Swapping side chains on a nanobody against a nuclease family protein

The target is a nuclease family protein from Alphaproteobacteria, possibly a single domain of it, and the binder is a 115-residue nanobody. Nothing here is measured in a lab: the structures and the effect of each swap are computed predictions.

Target sequence: MTFLFIFFAAQLSCSPSVTDGDTIRCGEERIRLLGIDAPEMGGKCRPGRVCVAGDPKASKANLVRLMKVGPYKIERVGTDRYGRTLALVTAGGVDVGCAQLKAGQAVYVAKWDKGGRVRKACGL

Starting nanobody: QVQLQESGGGLVQPGGSLRLSCAASGSVSSIIFMGWYRQPPGKQREWVATIWDTGIISYADSVKGRFAISRDNAKNTVYLQMNDLKPEDTAVYYCNAYLVSSDSWGQGTQVTVSS

Residues are numbered sequentially along each chain, with no antibody numbering scheme.

The starting design sits across helices and loops of the target. Its CDR3 gathers around target R65, which hydrogen-bonds to the backbone of binder L99, V100 and S102 and forms a salt bridge with binder D103. Binder Y98 lies against target R65 and L66 and hydrogen-bonds to N62 and R65.

From CDR1, I32 rests on target K102 and A103, and F33 on target L66 and V94. From CDR2, W52 covers target V94, C98, A99 and K102, while D53 pairs with the charge of K102. Framework Y37 meets target V69, and binder W47 and S58 hydrogen-bond to the target's backbone at G92 and G93, respectively.

Each mutant adds one swap to the running best, initially the starting design. Only swaps predicted to improve binding are carried forward.

Mutant 1. In the S101G variant, the predicted bond with the target is weaker than in the running best. This CDR3 serine only grazes target R65, and glycine grazes R65 and N62. Nearby, however, binder V100 loses its backbone hydrogen bond to R65, and binder D103 stops packing against it. Glycine's flexibility may unsettle the loop.

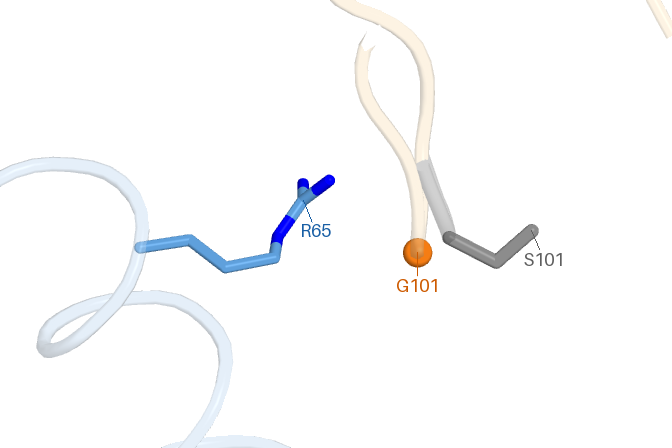
S101G beside target R65, with the old side chain gray, the new one orange and target residues blue, as in all the close-ups. The close-ups each come from a single predicted structure, whose polar contacts are dashed; the text counts only contacts that most of the models share.

Mutant 2. Under S102Y, predicted affinity for the target holds steady. Serine and tyrosine both hydrogen-bond to target R65 through the backbone, which needs no particular side chain, and the ring adds no contact. The serine stays.

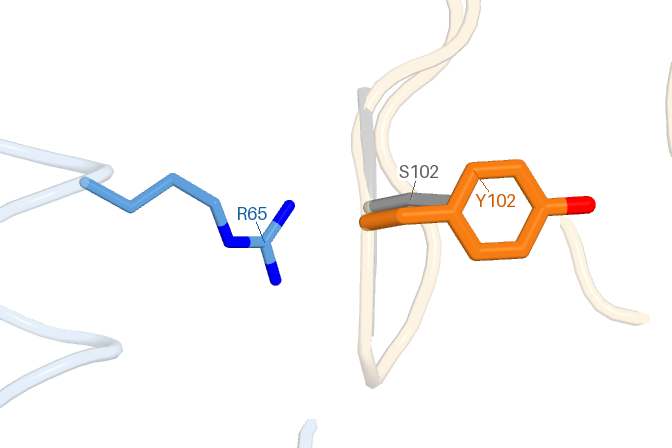
S102Y beside target R65.

Mutant 3. Carrying Y98E, the binder is predicted to be far weaker than the running best. Tyrosine hydrogen-bonds to target N62 and R65 and lies against R65 and L66. The glutamate mutant has no reliable modelled position, so its contacts cannot be read. Putting a charge in place of a ring beside leucine is plausibly costly.

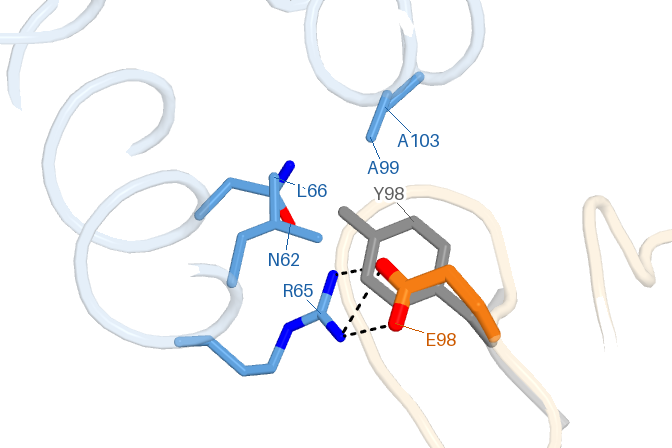
Y98E with target N62, R65, L66, A99 and A103.

Mutant 4. Computed binding strength for the F33I variant seems lower than for the running best. Phenylalanine in CDR1 spans target L66 and V94, while isoleucine reaches only V94. Binder I32 also leaves target A103, and binder S58 loses its bond to target G93. New packing of binder W47 on target P71, and binder Y98 on target A99, apparently cannot make up for the ring's reach.

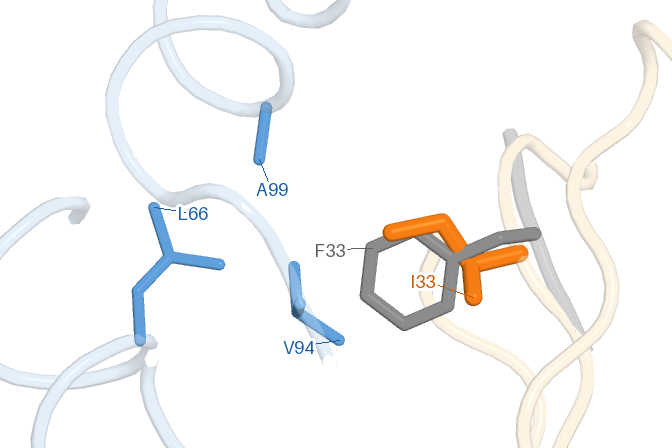
F33I with target L66, V94 and A99.

Mutant 5. Introduced into this binder, T50V is a predicted improvement for binding. The CDR2 threonine merely brushes target G92, G93 and V94, whereas valine settles against V94. Trading a hydroxyl for a methyl keeps the size and probably suits that nonpolar neighbor better. This mutant becomes the running best.

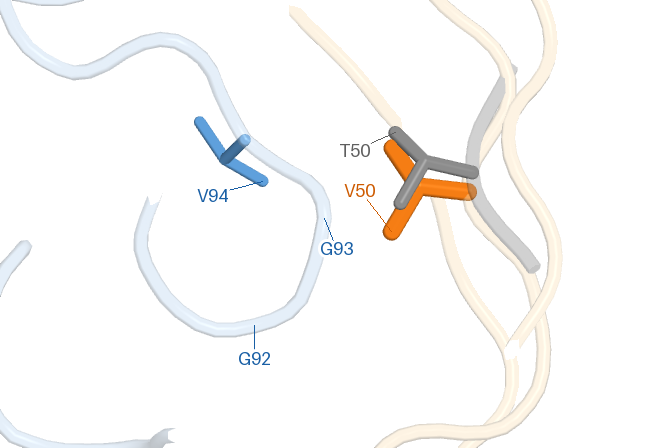
T50V with target G92, G93 and V94.

Mutant 6. In the T54S variant, the modelled bond with the target is about as strong as in the running best. This CDR2 threonine just skims target K102 and C122, and serine makes no lasting contact, so there seems little to lose. The threonine stays.

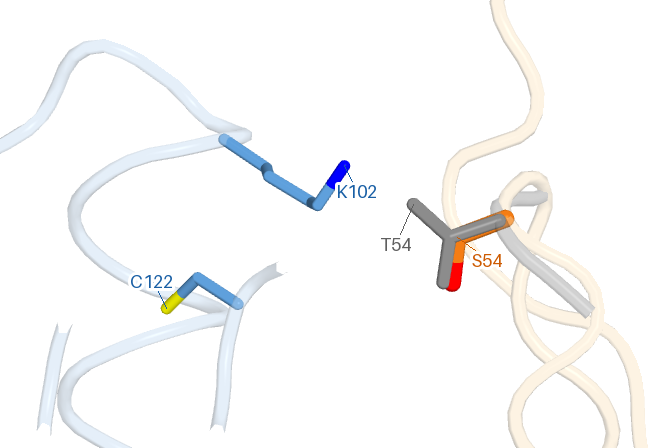
T54S with target K102 and C122.

Mutant 7. Under Y98K, predicted affinity goes down sharply. Tyrosine here rests on target R65, L66 and A99 and hydrogen-bonds to N62 and R65. The lysine mutant cannot be placed with confidence. With both charges faring badly, losing the ring is a likely shared cause, and repulsion from R65 may add to it here.

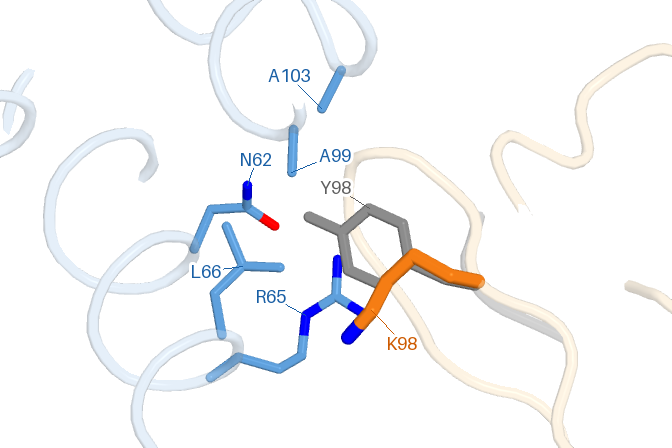
Y98K, with the variant laid onto the earlier design's pose, near target N62, R65, L66, A99 and A103.

Mutant 8. Carrying I32Q, the binder is expected to be much weaker than the running best. Glutamine lies against target K102 and A103 just as isoleucine does, so the contacts do not explain the drop. A polar amide may be a poor match for alanine and the hydrocarbon stem of lysine.

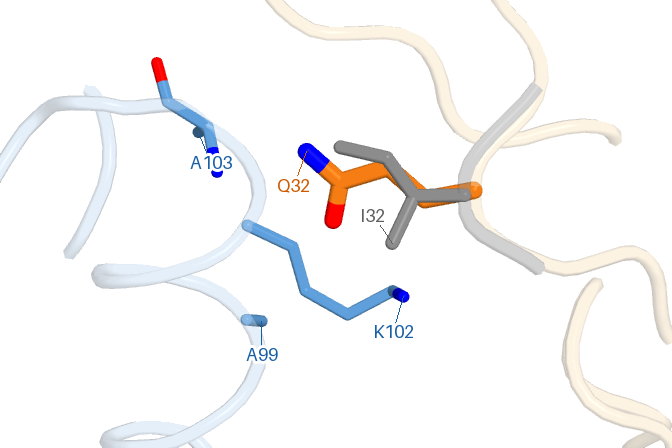
I32Q with target A99, K102 and A103.

Mutant 9. Predicted binding strength for the T54I variant seems level with the running best. Isoleucine, like threonine, hardly reaches target K102 and C122. With smaller and greasier side chains both making little difference, this position looks peripheral, and it remains threonine.

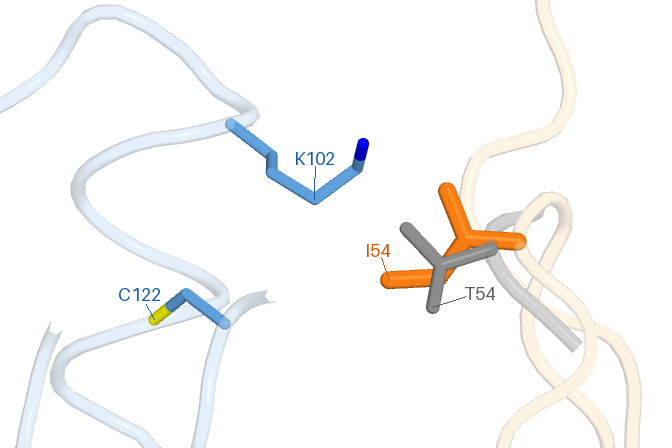
T54I with target K102 and C122.

Mutant 10. Introduced into the binder that now carries T50V, S102Y is a predicted improvement for binding. The backbone hydrogen bond to target R65 is present before and after, so the contacts do not account for the gain. The same swap is neutral in mutant 2, which suggests that its effect depends on the rest of the binder or varies between predictions. Y102 joins V50 in the running best.

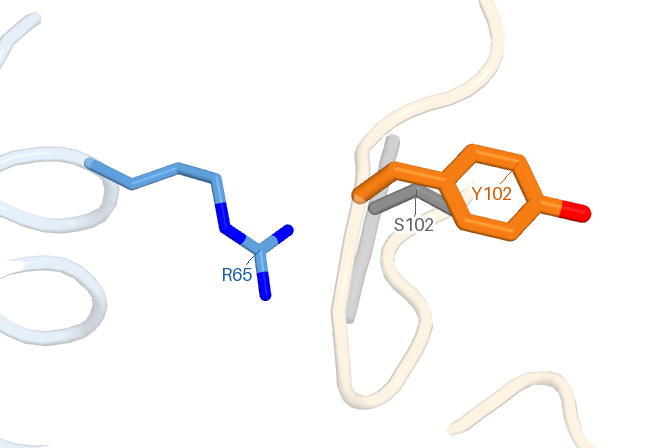
S102Y, on the T50V background, beside target R65.

Mutant 11. In the D103Y variant, the predicted bond with the target is weaker than in the running best. Aspartate's salt bridge with target R65 gives way to tyrosine packing on R65 and V69. Binder L99 and Y102 lose their backbone bonds to R65, and binder Y98 no longer rests on it. Binder S101 gains a backbone bond to R65, and binder Y37 bonds to and packs against target G92. The negative charge probably helps hold the arginine where the loop can grip it.

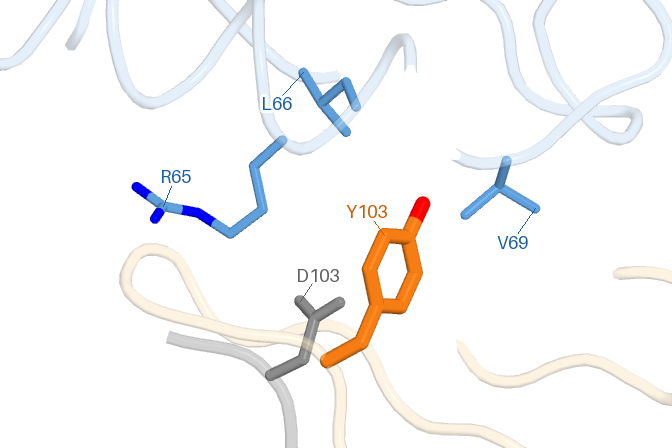
D103Y with target R65, L66 and V69.

Mutant 12. Under Y98F, computed affinity holds steady. Phenylalanine gives up the hydrogen bond to target N62 and the contact with target A99, but lies against N62, R65 and L66. The ring therefore seems to matter more than the hydroxyl. The running best keeps tyrosine.

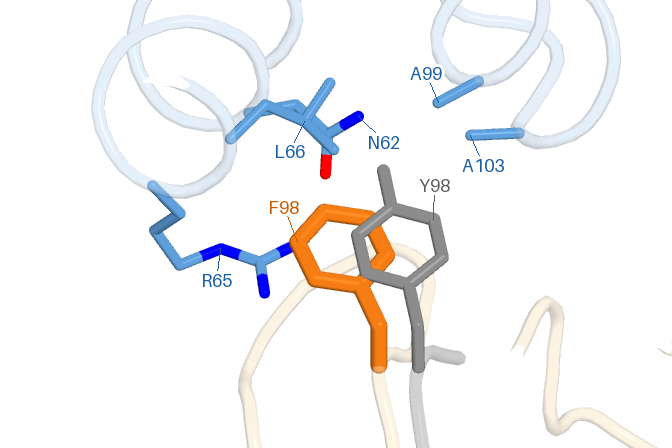
Y98F with target N62, R65, L66, A99 and A103.

Mutant 13. Carrying V100A, the binder is predicted to be stronger than the running best. Alanine keeps both the backbone hydrogen bond to target R65 and the packing on target A103, so the contacts offer no explanation. A smaller, unbranched side chain may let CDR3 sit more comfortably. The running best now includes A100.

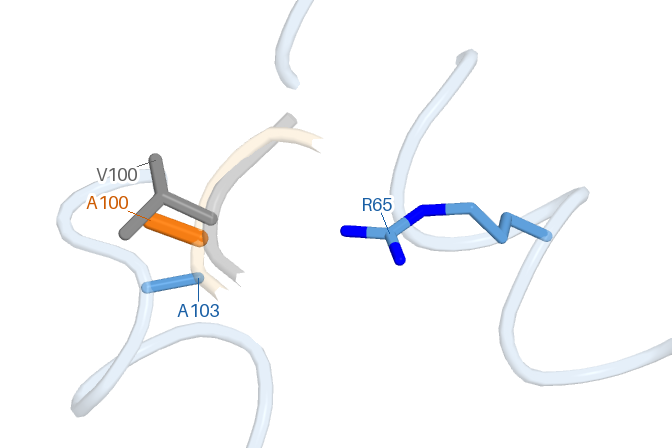
V100A with target R65 and A103.

Mutant 14. Modelled binding strength for the S101G variant seems far lower than for the running best. Glycine gains a backbone hydrogen bond to target R65, which serine only grazes, but binder A100 loses its own. A salt bridge that the running best makes between framework D61 and target K73 also disappears. As in mutant 1, glycine costs the preceding residue its bond, again suggesting a looser loop.

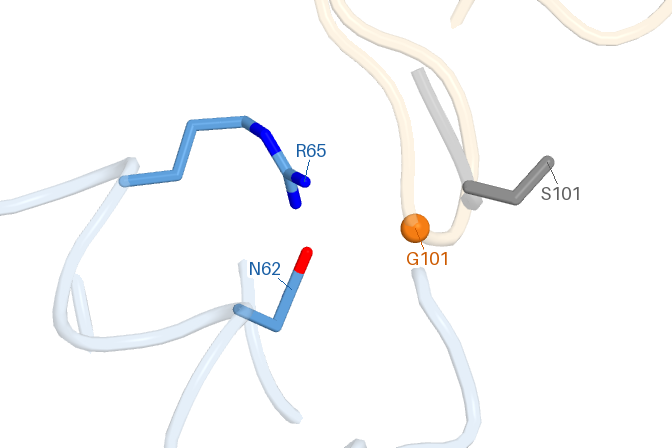
S101G with target N62 and R65.

Mutant 15. Introduced into this binder, Y102L is a large predicted setback for binding. Tyrosine's backbone bond to target R65 fades to a glancing contact with leucine. Binder F33 also leaves target L66, and binder Y98 leaves target A99. Since both serine and tyrosine support the backbone bond, bulk is unlikely to be the key, and leucine may favor a different loop shape.

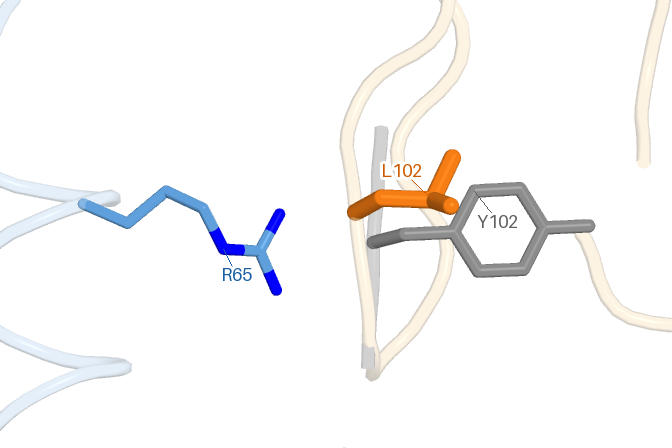
Y102L beside target R65.

Mutant 16. In the L99K variant, the predicted bond with the target is far weaker than in the running best. Leucine hydrogen-bonds to target R65 through its backbone, while lysine scarcely meets it, and binder Y98 slips off target A99. Leucine may help shape CDR3, or the added positive charge may be unwelcome near the arginine.

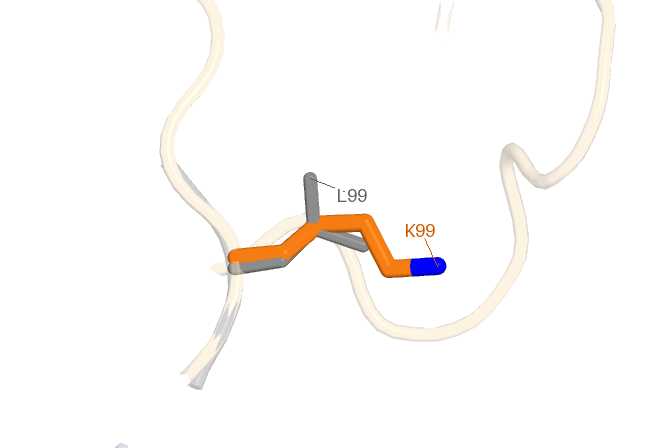
L99K, with no target residue close enough to be drawn.

Mutant 17. Under Y98E, predicted affinity goes down steeply, as in mutant 3. This time glutamate forms a salt bridge with target R65, in place of tyrosine's bond to N62 and packing on R65, L66 and A99. Binder L99 and A100 lose their backbone bonds to R65, and binder F33 leaves target L66. A charge pair apparently cannot replace the ring and the contacts around it.

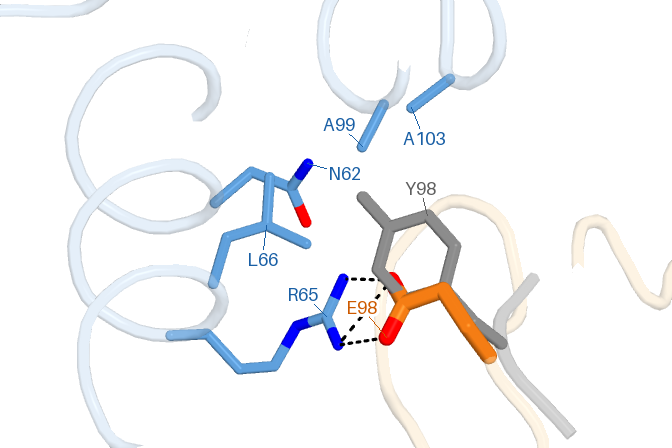
Y98E with target N62, R65, L66, A99 and A103.

Mutant 18. Carrying D53W, the binder is expected to be far weaker than the running best. The CDR2 aspartate forms a salt bridge with target K102, whereas tryptophan only leans on it. Binder W52 loses its contact with that lysine, and binder D61 parts from target K73. Lost charge pairing and added bulk may both contribute.

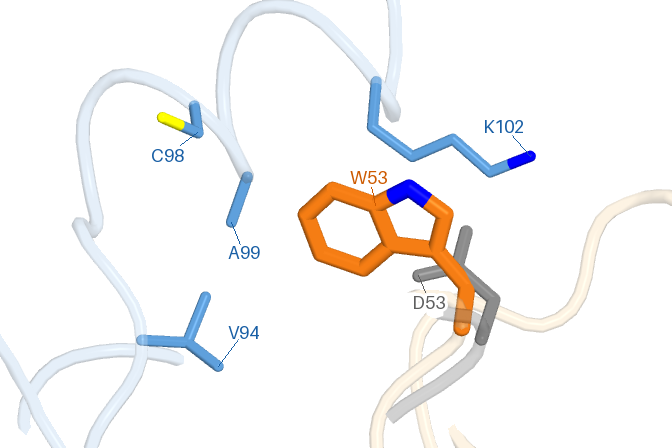
D53W, with the old binder laid onto the new pose, near target V94, C98, A99 and K102.

Mutant 19. Computed binding strength for the Y98N variant seems lower than for the running best. Asparagine only brushes target N62 and L66, leaving tyrosine's packing unreplaced. Binder L99 and Y102 lose their backbone bonds to target R65, and binder D61 loses target K73, though binder A100 and S101 gain backbone bonds to target Q105 and R65, respectively. The drop is milder than with glutamate or lysine, suggesting that losing the ring hurts and adding a charge hurts further.

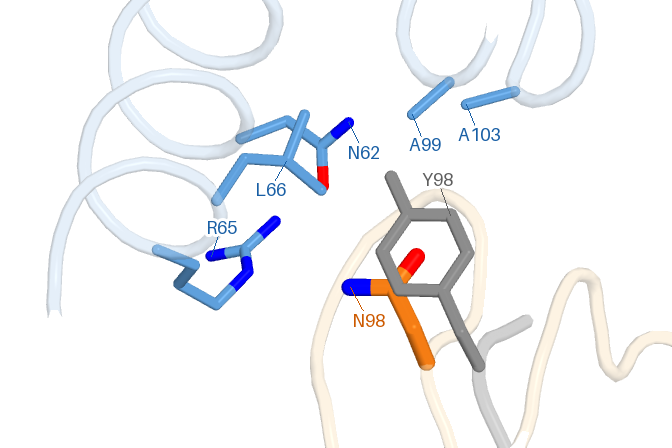
Y98N with target N62, R65, L66, A99 and A103.

The best design overall carries T50V, V100A and S102Y. It is predicted to bind far better than the starting design, and its interface is modelled with confidence.

Final nanobody: QVQLQESGGGLVQPGGSLRLSCAASGSVSSIIFMGWYRQPPGKQREWVAVIWDTGIISYADSVKGRFAISRDNAKNTVYLQMNDLKPEDTAVYYCNAYLASYDSWGQGTQVTVSS

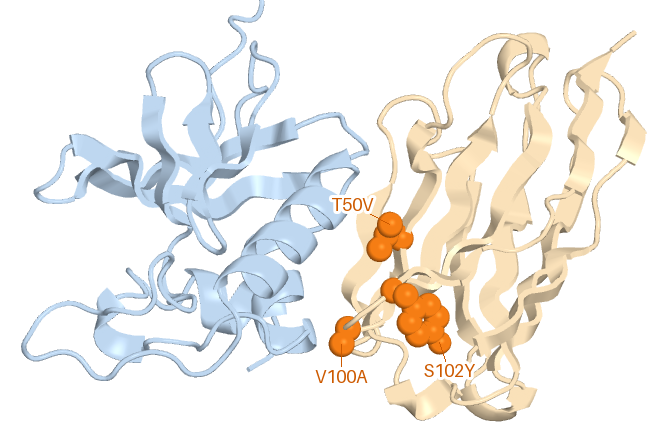
The whole final complex, with the target pale blue, the binder pale orange and the side chains that differ from the start as orange spheres.

Against this target, the predictions favor a CDR3 that holds target R65 through backbone hydrogen bonds and a salt bridge from binder D103. Within that loop, they favor an aromatic ring at 98, tyrosine or phenylalanine, against target R65 and L66. They also prefer leucine to lysine at 99, alanine to valine at 100, and serine to glycine at 101. Tyrosine is favored at 102, though its benefit appears only once V50 is present.

Beyond CDR3, the predictions favor nonpolar binder side chains: I32 on target K102 and A103, F33 across target L66 and V94, and V50 against V94. Binder D53 supplies the favored negative partner for target K102, while position 54 tolerates serine, threonine or isoleucine. Binder Y37, W47, W52, S58 and D61 also contact the target, but no swap tests them.

The changes predicted to weaken binding, and so to avoid, are charged or small polar residues at 98, aromatics in place of the aspartates at 53 and 103, glutamine at 32, isoleucine at 33, lysine at 99, glycine at 101 and leucine at 102.